Designing a nanobody against a Sphingobacterium DUF7674 domain-containing protein

The target, a DUF7674 domain-containing protein from Sphingobacterium: MDETKRWDTVQSTEFVVSVIPELYLKLKRPELKNKITQILQVIIEFTQGMVYAKEWHRLHWTMQVMGYTYNRGNLEVKSKIKKIFIAAFKDFKNICSPNEWILIEKKLPFVLLKEHKSMQIN

The starting nanobody: EVQLLESGGGEVQPGGSLRLSCAASGFTFSESAMHWYRQAPGKQREWVSTILESGSTIYASSVKGRFTISRDNAKNTLYLQMSSLRAEDTAVYYCAKFTFSTSRGRLYDYWGQGTLVTVKP

Predicted complex (target, then binder):
Amino acid sequence: MDETKRWDTVQSTEFVVSVIPELYLKLKRPELKNKITQILQVIIEFTQGMVYAKEWHRLHWTMQVMGYTYNRGNLEVKSKIKKIFIAAFKDFKNICSPNEWILIEKKLPFVLLKEHKSMQIN
Amino acid sequence: EVQLLESGGGEVQPGGSLRLSCAASGFTFSESAMHWYRQAPGKQREWVSTILESGSTIYASSVKGRFTISRDNAKNTLYLQMSSLRAEDTAVYYCAKFTFSTSRGRLYDYWGQGTLVTVKP
């Protein structure tokens, strides 16, 4: 993909809220504009809520959206999703059972699973 | 131009019911996901429910089992049937539509002006 067509933080955020309406008002705040670390922390908290509430369909949709955003994002977006969002998978794992995590992991978008596994191998 | 016009708000006792409507125009209604949001006095607006173009529905946990979102594509109208209403449901209710342009990388969001629902304590 042409790098000039890749999404920056603003474009990535606008895509996410267009397909996850629960996040629209949480992320479309002036104080969060271009603050990718803070934006990803909001998405992590939302995702933790889905894991805690066992909202598996909403969780899987959220993971698909984040995988798509990773693929479309520029280098900064990709790096931050890896270092912040994918790095938080250990926290998602800690609030569900091992069997629940196995099922979650099986449905992860390939790009997220690949990056998650690479971080586990030191 | 996209227009969204809510109606059906009013006062109701706890446990009561109301049906909200949102008349839509200026776009192909049947091909769009439609959303309800609400804003309680002094609070941030929050998502309530979504209905997809397929007719599939999604609800906030606070309203699941009490509210029913529906659509009538022949009338270009979105509905929210509210039952078992509680004081915390008091809010201005908004219908919304979002369009994301992949070519522009940009969200276009459209909102109605809202309709007030008051559930007396």

The site is mostly helical, and both chains are numbered sequentially, with no antibody scheme. In the binder's CDR3 loop, Phe100 rests against target Trp7, Glu14, Phe15 and Ser18, Leu107 makes a backbone hydrogen bond to target Glu14, and Phe98 and Asp109 meet target Tyr24. Binder His35, Tyr37, Arg45, Trp47 and Trp111 cover target Pro21, Glu22, Tyr24 and Leu25, while binder Ile58 reaches target Arg58.

However believable, all structures and binding effects here are computed, not measured. Each candidate is compared with the parent sequence, the best design so far.

Problem: What does Phe100Tyr + Gly105Lys, both in CDR3, do to the binder?

Solution: Predicted affinity falls sharply. In the parent sequence, Phe100 lies against target Trp7 and Phe15, and Gly105 only grazes the site. The candidate cannot be placed reliably. The added hydroxyl or the long lysine may be hard to accommodate, but their effects cannot be separated.

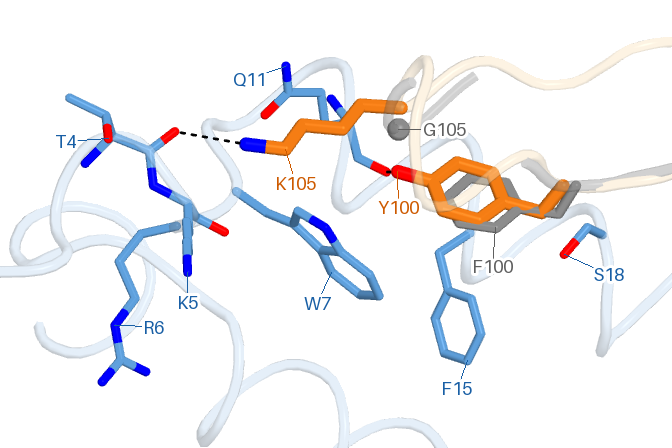
Phe100Tyr + Gly105Lys near target Trp7, Gln11 and Phe15, with old side chains gray, new ones orange and target residues blue. These views use one predicted model apiece and draw its polar contacts as dashes; a bond that most other predictions lack is treated as absent in the text.

Problem: How does Phe100His + Asp109Val, in the same loop, compare?

Solution: It ranks far lower, and its position on the target becomes uncertain. Histidine is more polar than phenylalanine, and valine cannot reproduce the aspartate's hydrogen bond to target Tyr24. Either could be responsible.

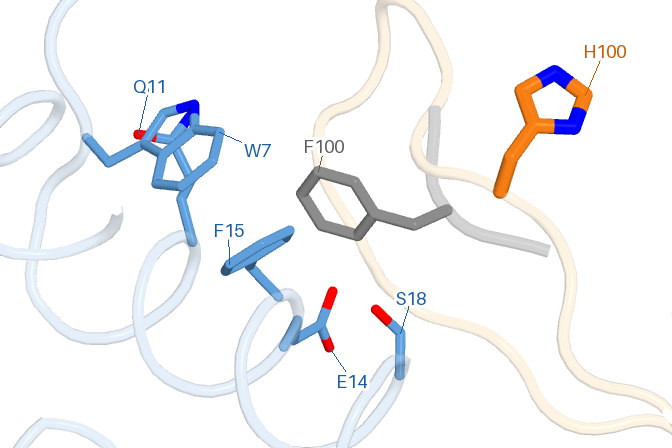
Phe100His overlaid on the parent pose, beside target Trp7, Glu14 and Phe15.

Problem: What follows from the single CDR3 replacement Leu107Gln?

Solution: A large fall in predicted affinity. Leucine nestles against target Glu14, Ser18 and Tyr24, whereas glutamine yields no dependable complex. The backbone hydrogen bond remains chemically possible, so lost nonpolar packing is the likelier cause.

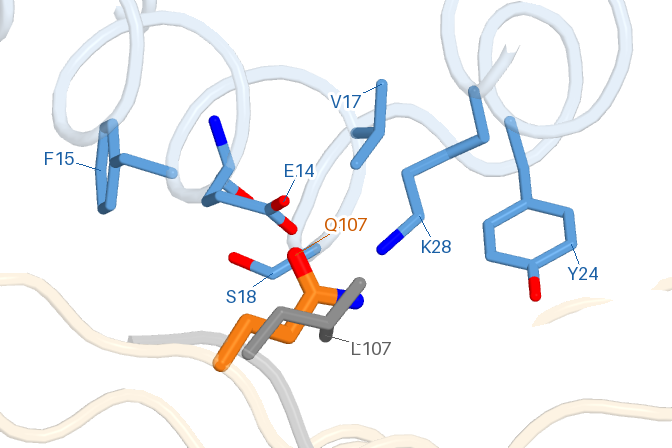
Leu107Gln among target Glu14, Val17, Ser18 and Tyr24.

Problem: Where does the CDR3 pair Phe98Arg + Phe100Tyr rank?

Solution: Far lower, without a clear binding mode. Arginine puts a charge where the ring of Phe98 meets target Tyr24. Yet Phe100Tyr also appears in the first candidate, so arginine cannot be singled out.

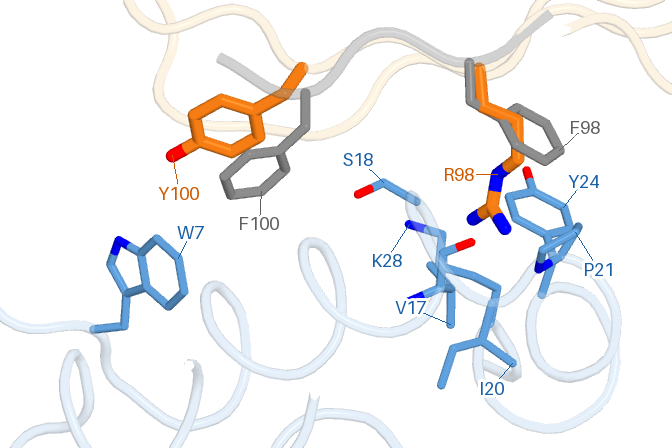
Phe98Arg + Phe100Tyr on the parent pose, with target Trp7, Pro21 and Tyr24.

Problem: What happens with Leu107Lys?

Solution: Predicted affinity falls steeply, and no trustworthy contacts emerge. Lysine might be expected to pair with target Glu14, but like glutamine it suggests that this spot prefers leucine's branched hydrocarbon to a polar tip.

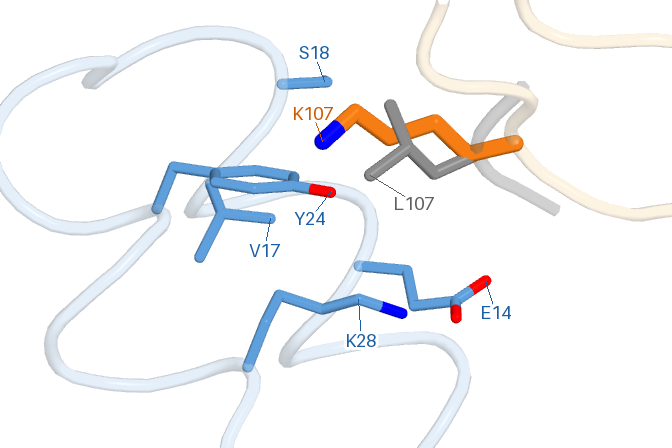
Leu107Lys superimposed on the parent pose, near target Glu14, Tyr24 and Lys28.

Problem: How does Asp109Gln fare?

Solution: The candidate ranks much lower. Aspartate both touches target Tyr24 and hydrogen-bonds to it, while the glutamine version has no settled placement. Glutamine can form hydrogen bonds too, so aspartate's shorter reach or negative charge probably matters.

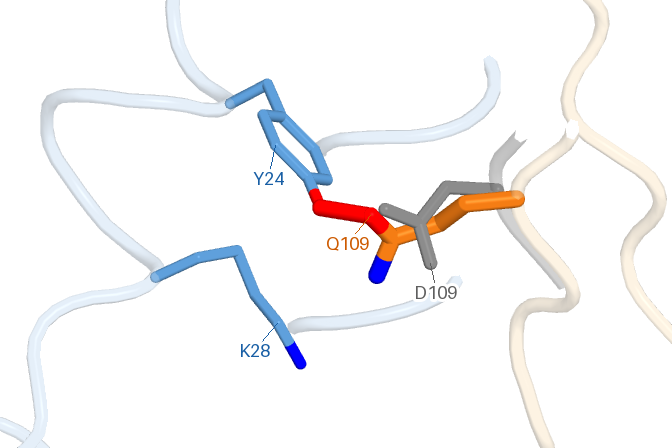
Asp109Gln beside target Tyr24 and Lys28.

Problem: What is the effect of Phe100Glu + Asp109Phe?

Solution: Predicted affinity falls a long way, leaving the complex ill defined. Judging from the parent sequence, one replacement brings an acid close to target Glu14, inviting repulsion, and the other removes a hydrogen-bond partner for target Tyr24.

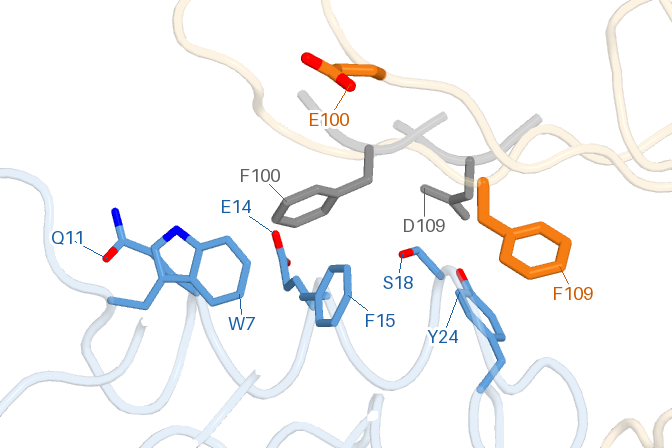
Phe100Glu + Asp109Phe on the parent pose, with target Trp7, Glu14 and Tyr24.

Problem: What about Ser54Glu + Leu107Tyr, spanning CDR2 and CDR3?

Solution: This pair ranks far lower and finds no convincing fit. Binder Ser54 has no lasting contact with the target, so suspicion rests on tyrosine, perhaps too bulky for leucine's place, though neither replacement is tested alone.

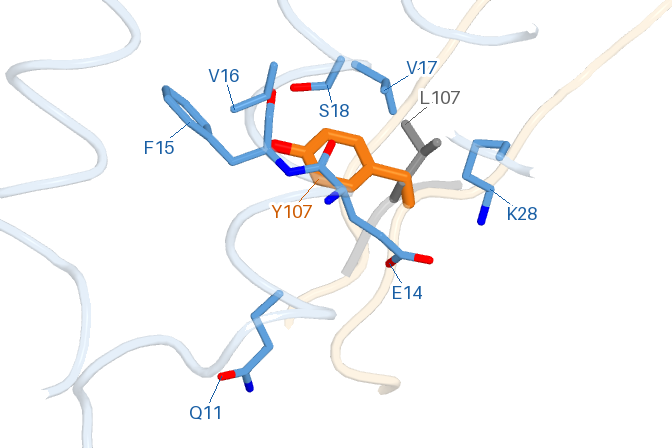
Leu107Tyr overlaid on the parent pose, near target Glu14, Val17 and Ser18.

Problem: Which way does Phe100Asn + Arg106Ala, in CDR3, move the prediction?

Solution: Predicted affinity falls heavily, and the new contacts cannot be read. Binder Arg106 merely brushes target Glu14, so trading the well-packed ring at 100 for a small amide is the more plausible cost.

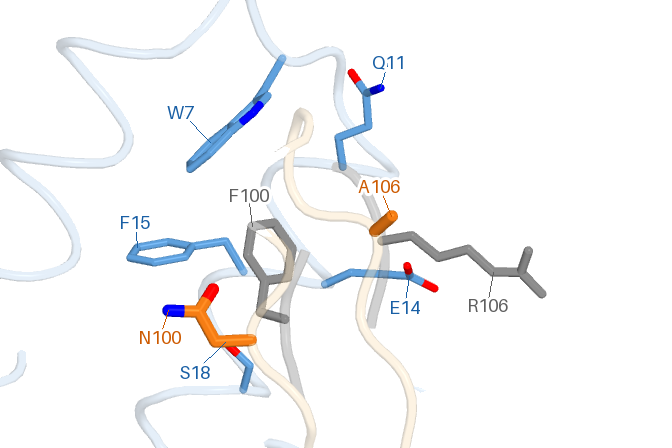
Phe100Asn + Arg106Ala on the parent pose, beside target Trp7, Glu14 and Phe15.

Problem: What does Phe100His do by itself?

Solution: It ranks far lower, with no reliable placement. Histidine keeps a flat ring, but a smaller and more polar one, which apparently suits target Trp7 and Phe15 poorly.

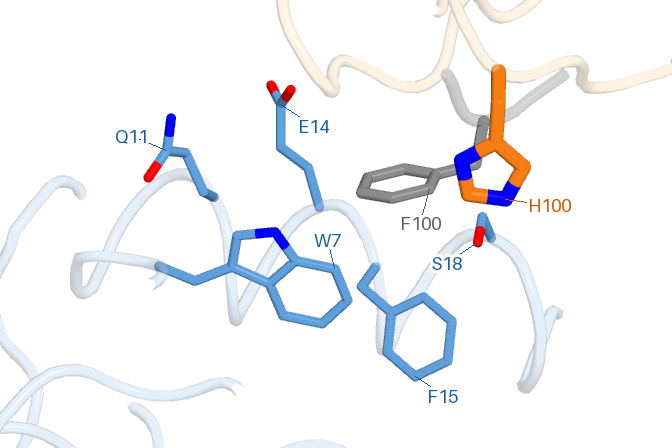
Phe100His superimposed on the parent pose, with target Trp7, Phe15 and Ser18.

Problem: How does the binder respond to Arg104Gly, midway along CDR3?

Solution: Predicted affinity falls, so the starting design is still the parent sequence. Arginine and glycine both just skim target Gln11, and the contacts do not explain the loss. Glycine may make the loop too flexible.

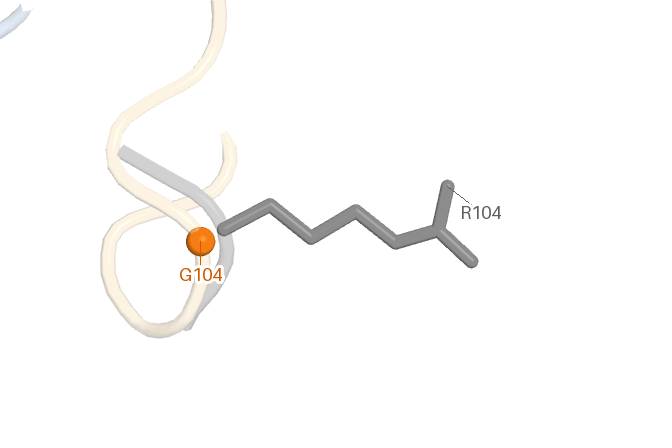
Arg104Gly, with no target residue near enough to draw.

Problem: What comes of Phe98Val, near the start of CDR3?

Solution: Predicted affinity rises, and this candidate becomes the parent sequence. Phenylalanine contacts only target Tyr24, whereas valine meets both Tyr24 and Ser18. Elsewhere, binder Phe100 gains target Gln11, while binder His35 loses target Pro21. The compact, nonpolar side chain may let the loop settle better against the helix.

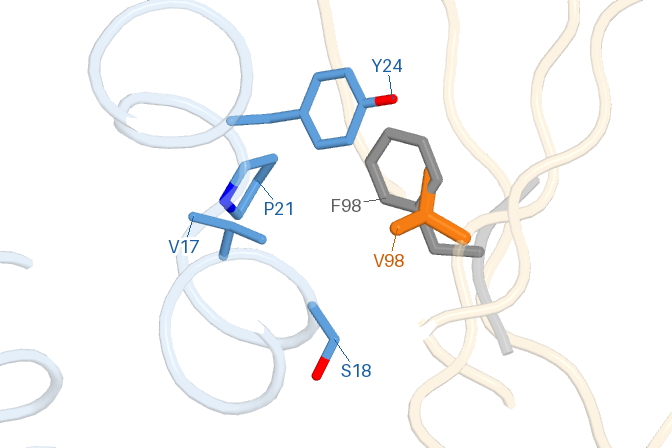
Phe98Val among target Val17, Ser18, Pro21 and Tyr24.

Problem: With Val98 in place, how does Phe100Val rank?

Solution: Much lower. Phenylalanine now spans target Trp7, Gln11, Glu14 and Phe15, and with valine the binding mode is uncertain. Nonpolar character alone seems insufficient, perhaps because valine is too short.

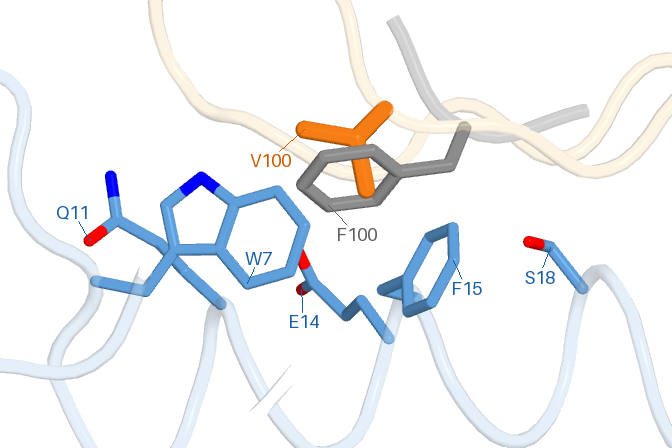
Phe100Val facing target Trp7, Gln11, Glu14 and Phe15.

Problem: What should we expect from Asp109Trp?

Solution: Predicted affinity falls greatly, and no credible complex results. Tryptophan could in principle stack on target Tyr24, but the small, hydrogen-bonding acid again appears to fit better than a larger neutral residue.

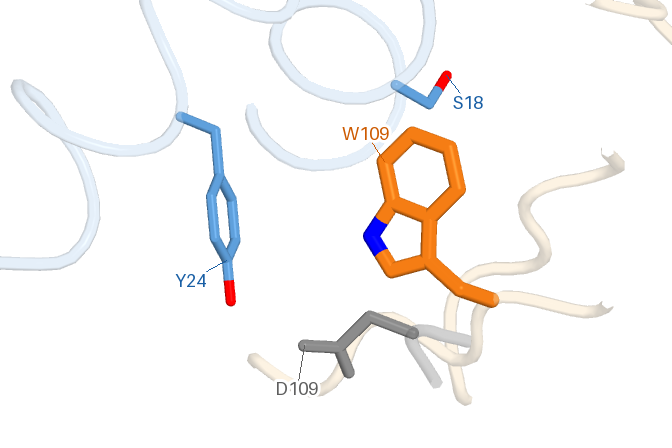
Asp109Trp near target Ser18 and Tyr24.

Problem: Where does Phe100Ile land?

Solution: It ranks far lower, its placement unresolved. Isoleucine offers more hydrocarbon than valine, but presumably cannot match the broad aromatic face that phenylalanine presents to target Trp7 and Phe15.

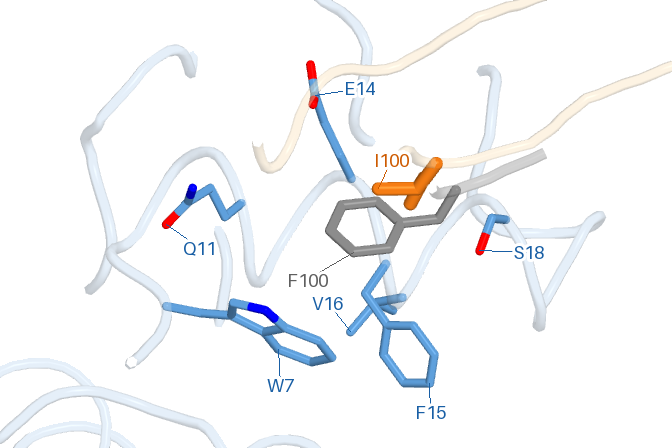
Phe100Ile overlaid on the parent pose, with target Trp7, Gln11 and Phe15.

Problem: How do the adjacent replacements Arg106Lys + Leu107Ser fare?

Solution: Predicted affinity falls sharply, and the interface is no longer well defined. Lysine keeps the charge at a position that scarcely meets the target. Serine is the likelier cause, since it removes most of a leucine that now contacts target Glu14, Val17, Ser18, Tyr24 and Lys28.

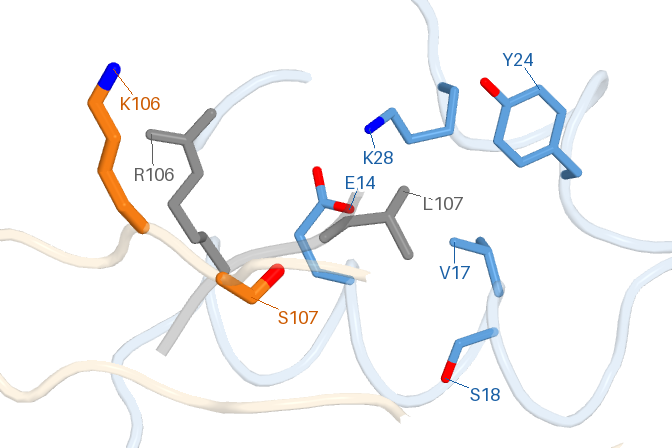
Arg106Lys + Leu107Ser beside target Glu14, Val17, Tyr24 and Lys28.

Problem: What does Thr102Val + Gly105Pro do in CDR3?

Solution: It ranks higher, and both replacements are kept. Thr102 grazes target Trp7 and Arg72, and valine grazes only Arg72. Gly105 brushes target Gln11 and Glu14, whereas proline sits against Trp7 and Gln11. Binder His35 and Thr50 gain contact with target Pro21, while binder Tyr37 gains target Tyr24 but loses its hydrogen bond to the Pro21 backbone. Proline may stiffen the loop and offer the tryptophan a nonpolar ring, although neither replacement is isolated.

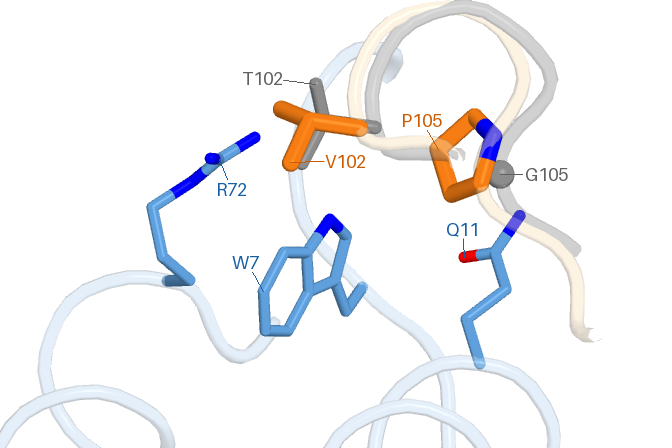
Thr102Val + Gly105Pro with target Trp7, Gln11 and Arg72.

The best design overall carries Phe98Val + Thr102Val + Gly105Pro: EVQLLESGGGEVQPGGSLRLSCAASGFTFSESAMHWYRQAPGKQREWVSTILESGSTIYASSVKGRFTISRDNAKNTLYLQMSSLRAEDTAVYYCAKVTFSVSRPRLYDYWGQGTLVTVKP

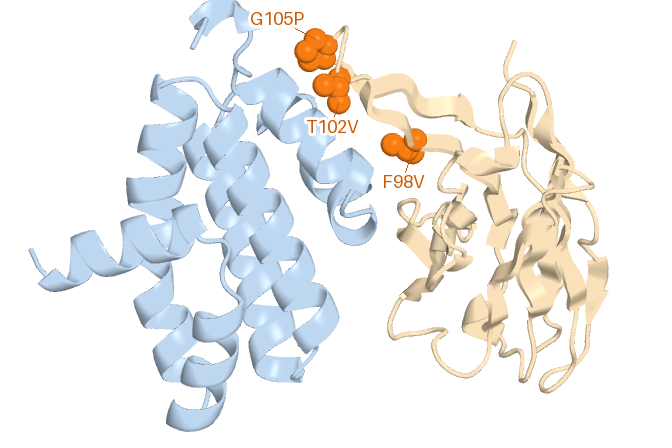
The final complex, with the target pale blue, the binder pale orange and the side chains that differ from the start as orange spheres.

This design ranks far higher than the start, and its interface is predicted with moderate confidence.

What, then, does this target want? The predictions favor three CDR3 anchors: phenylalanine at 100 against target Trp7, Glu14 and Phe15, leucine at 107 against target Val17, Ser18 and Tyr24 with its backbone bonded to Glu14, and aspartate at 109 hydrogen-bonded to target Tyr24. They also favor a compact valine at binder position 98, and valine at 102 together with proline at 105. Binder His35, Tyr37, Arg45, Trp47, Thr50, Ile58 and Trp111 complete the interface around target Pro21, Tyr24 and Leu25, though their preferences are untested.

The predictions argue against smaller or more polar side chains at binder position 100, polar or charged ones at 107, larger neutral ones at 109, and glycine at 104.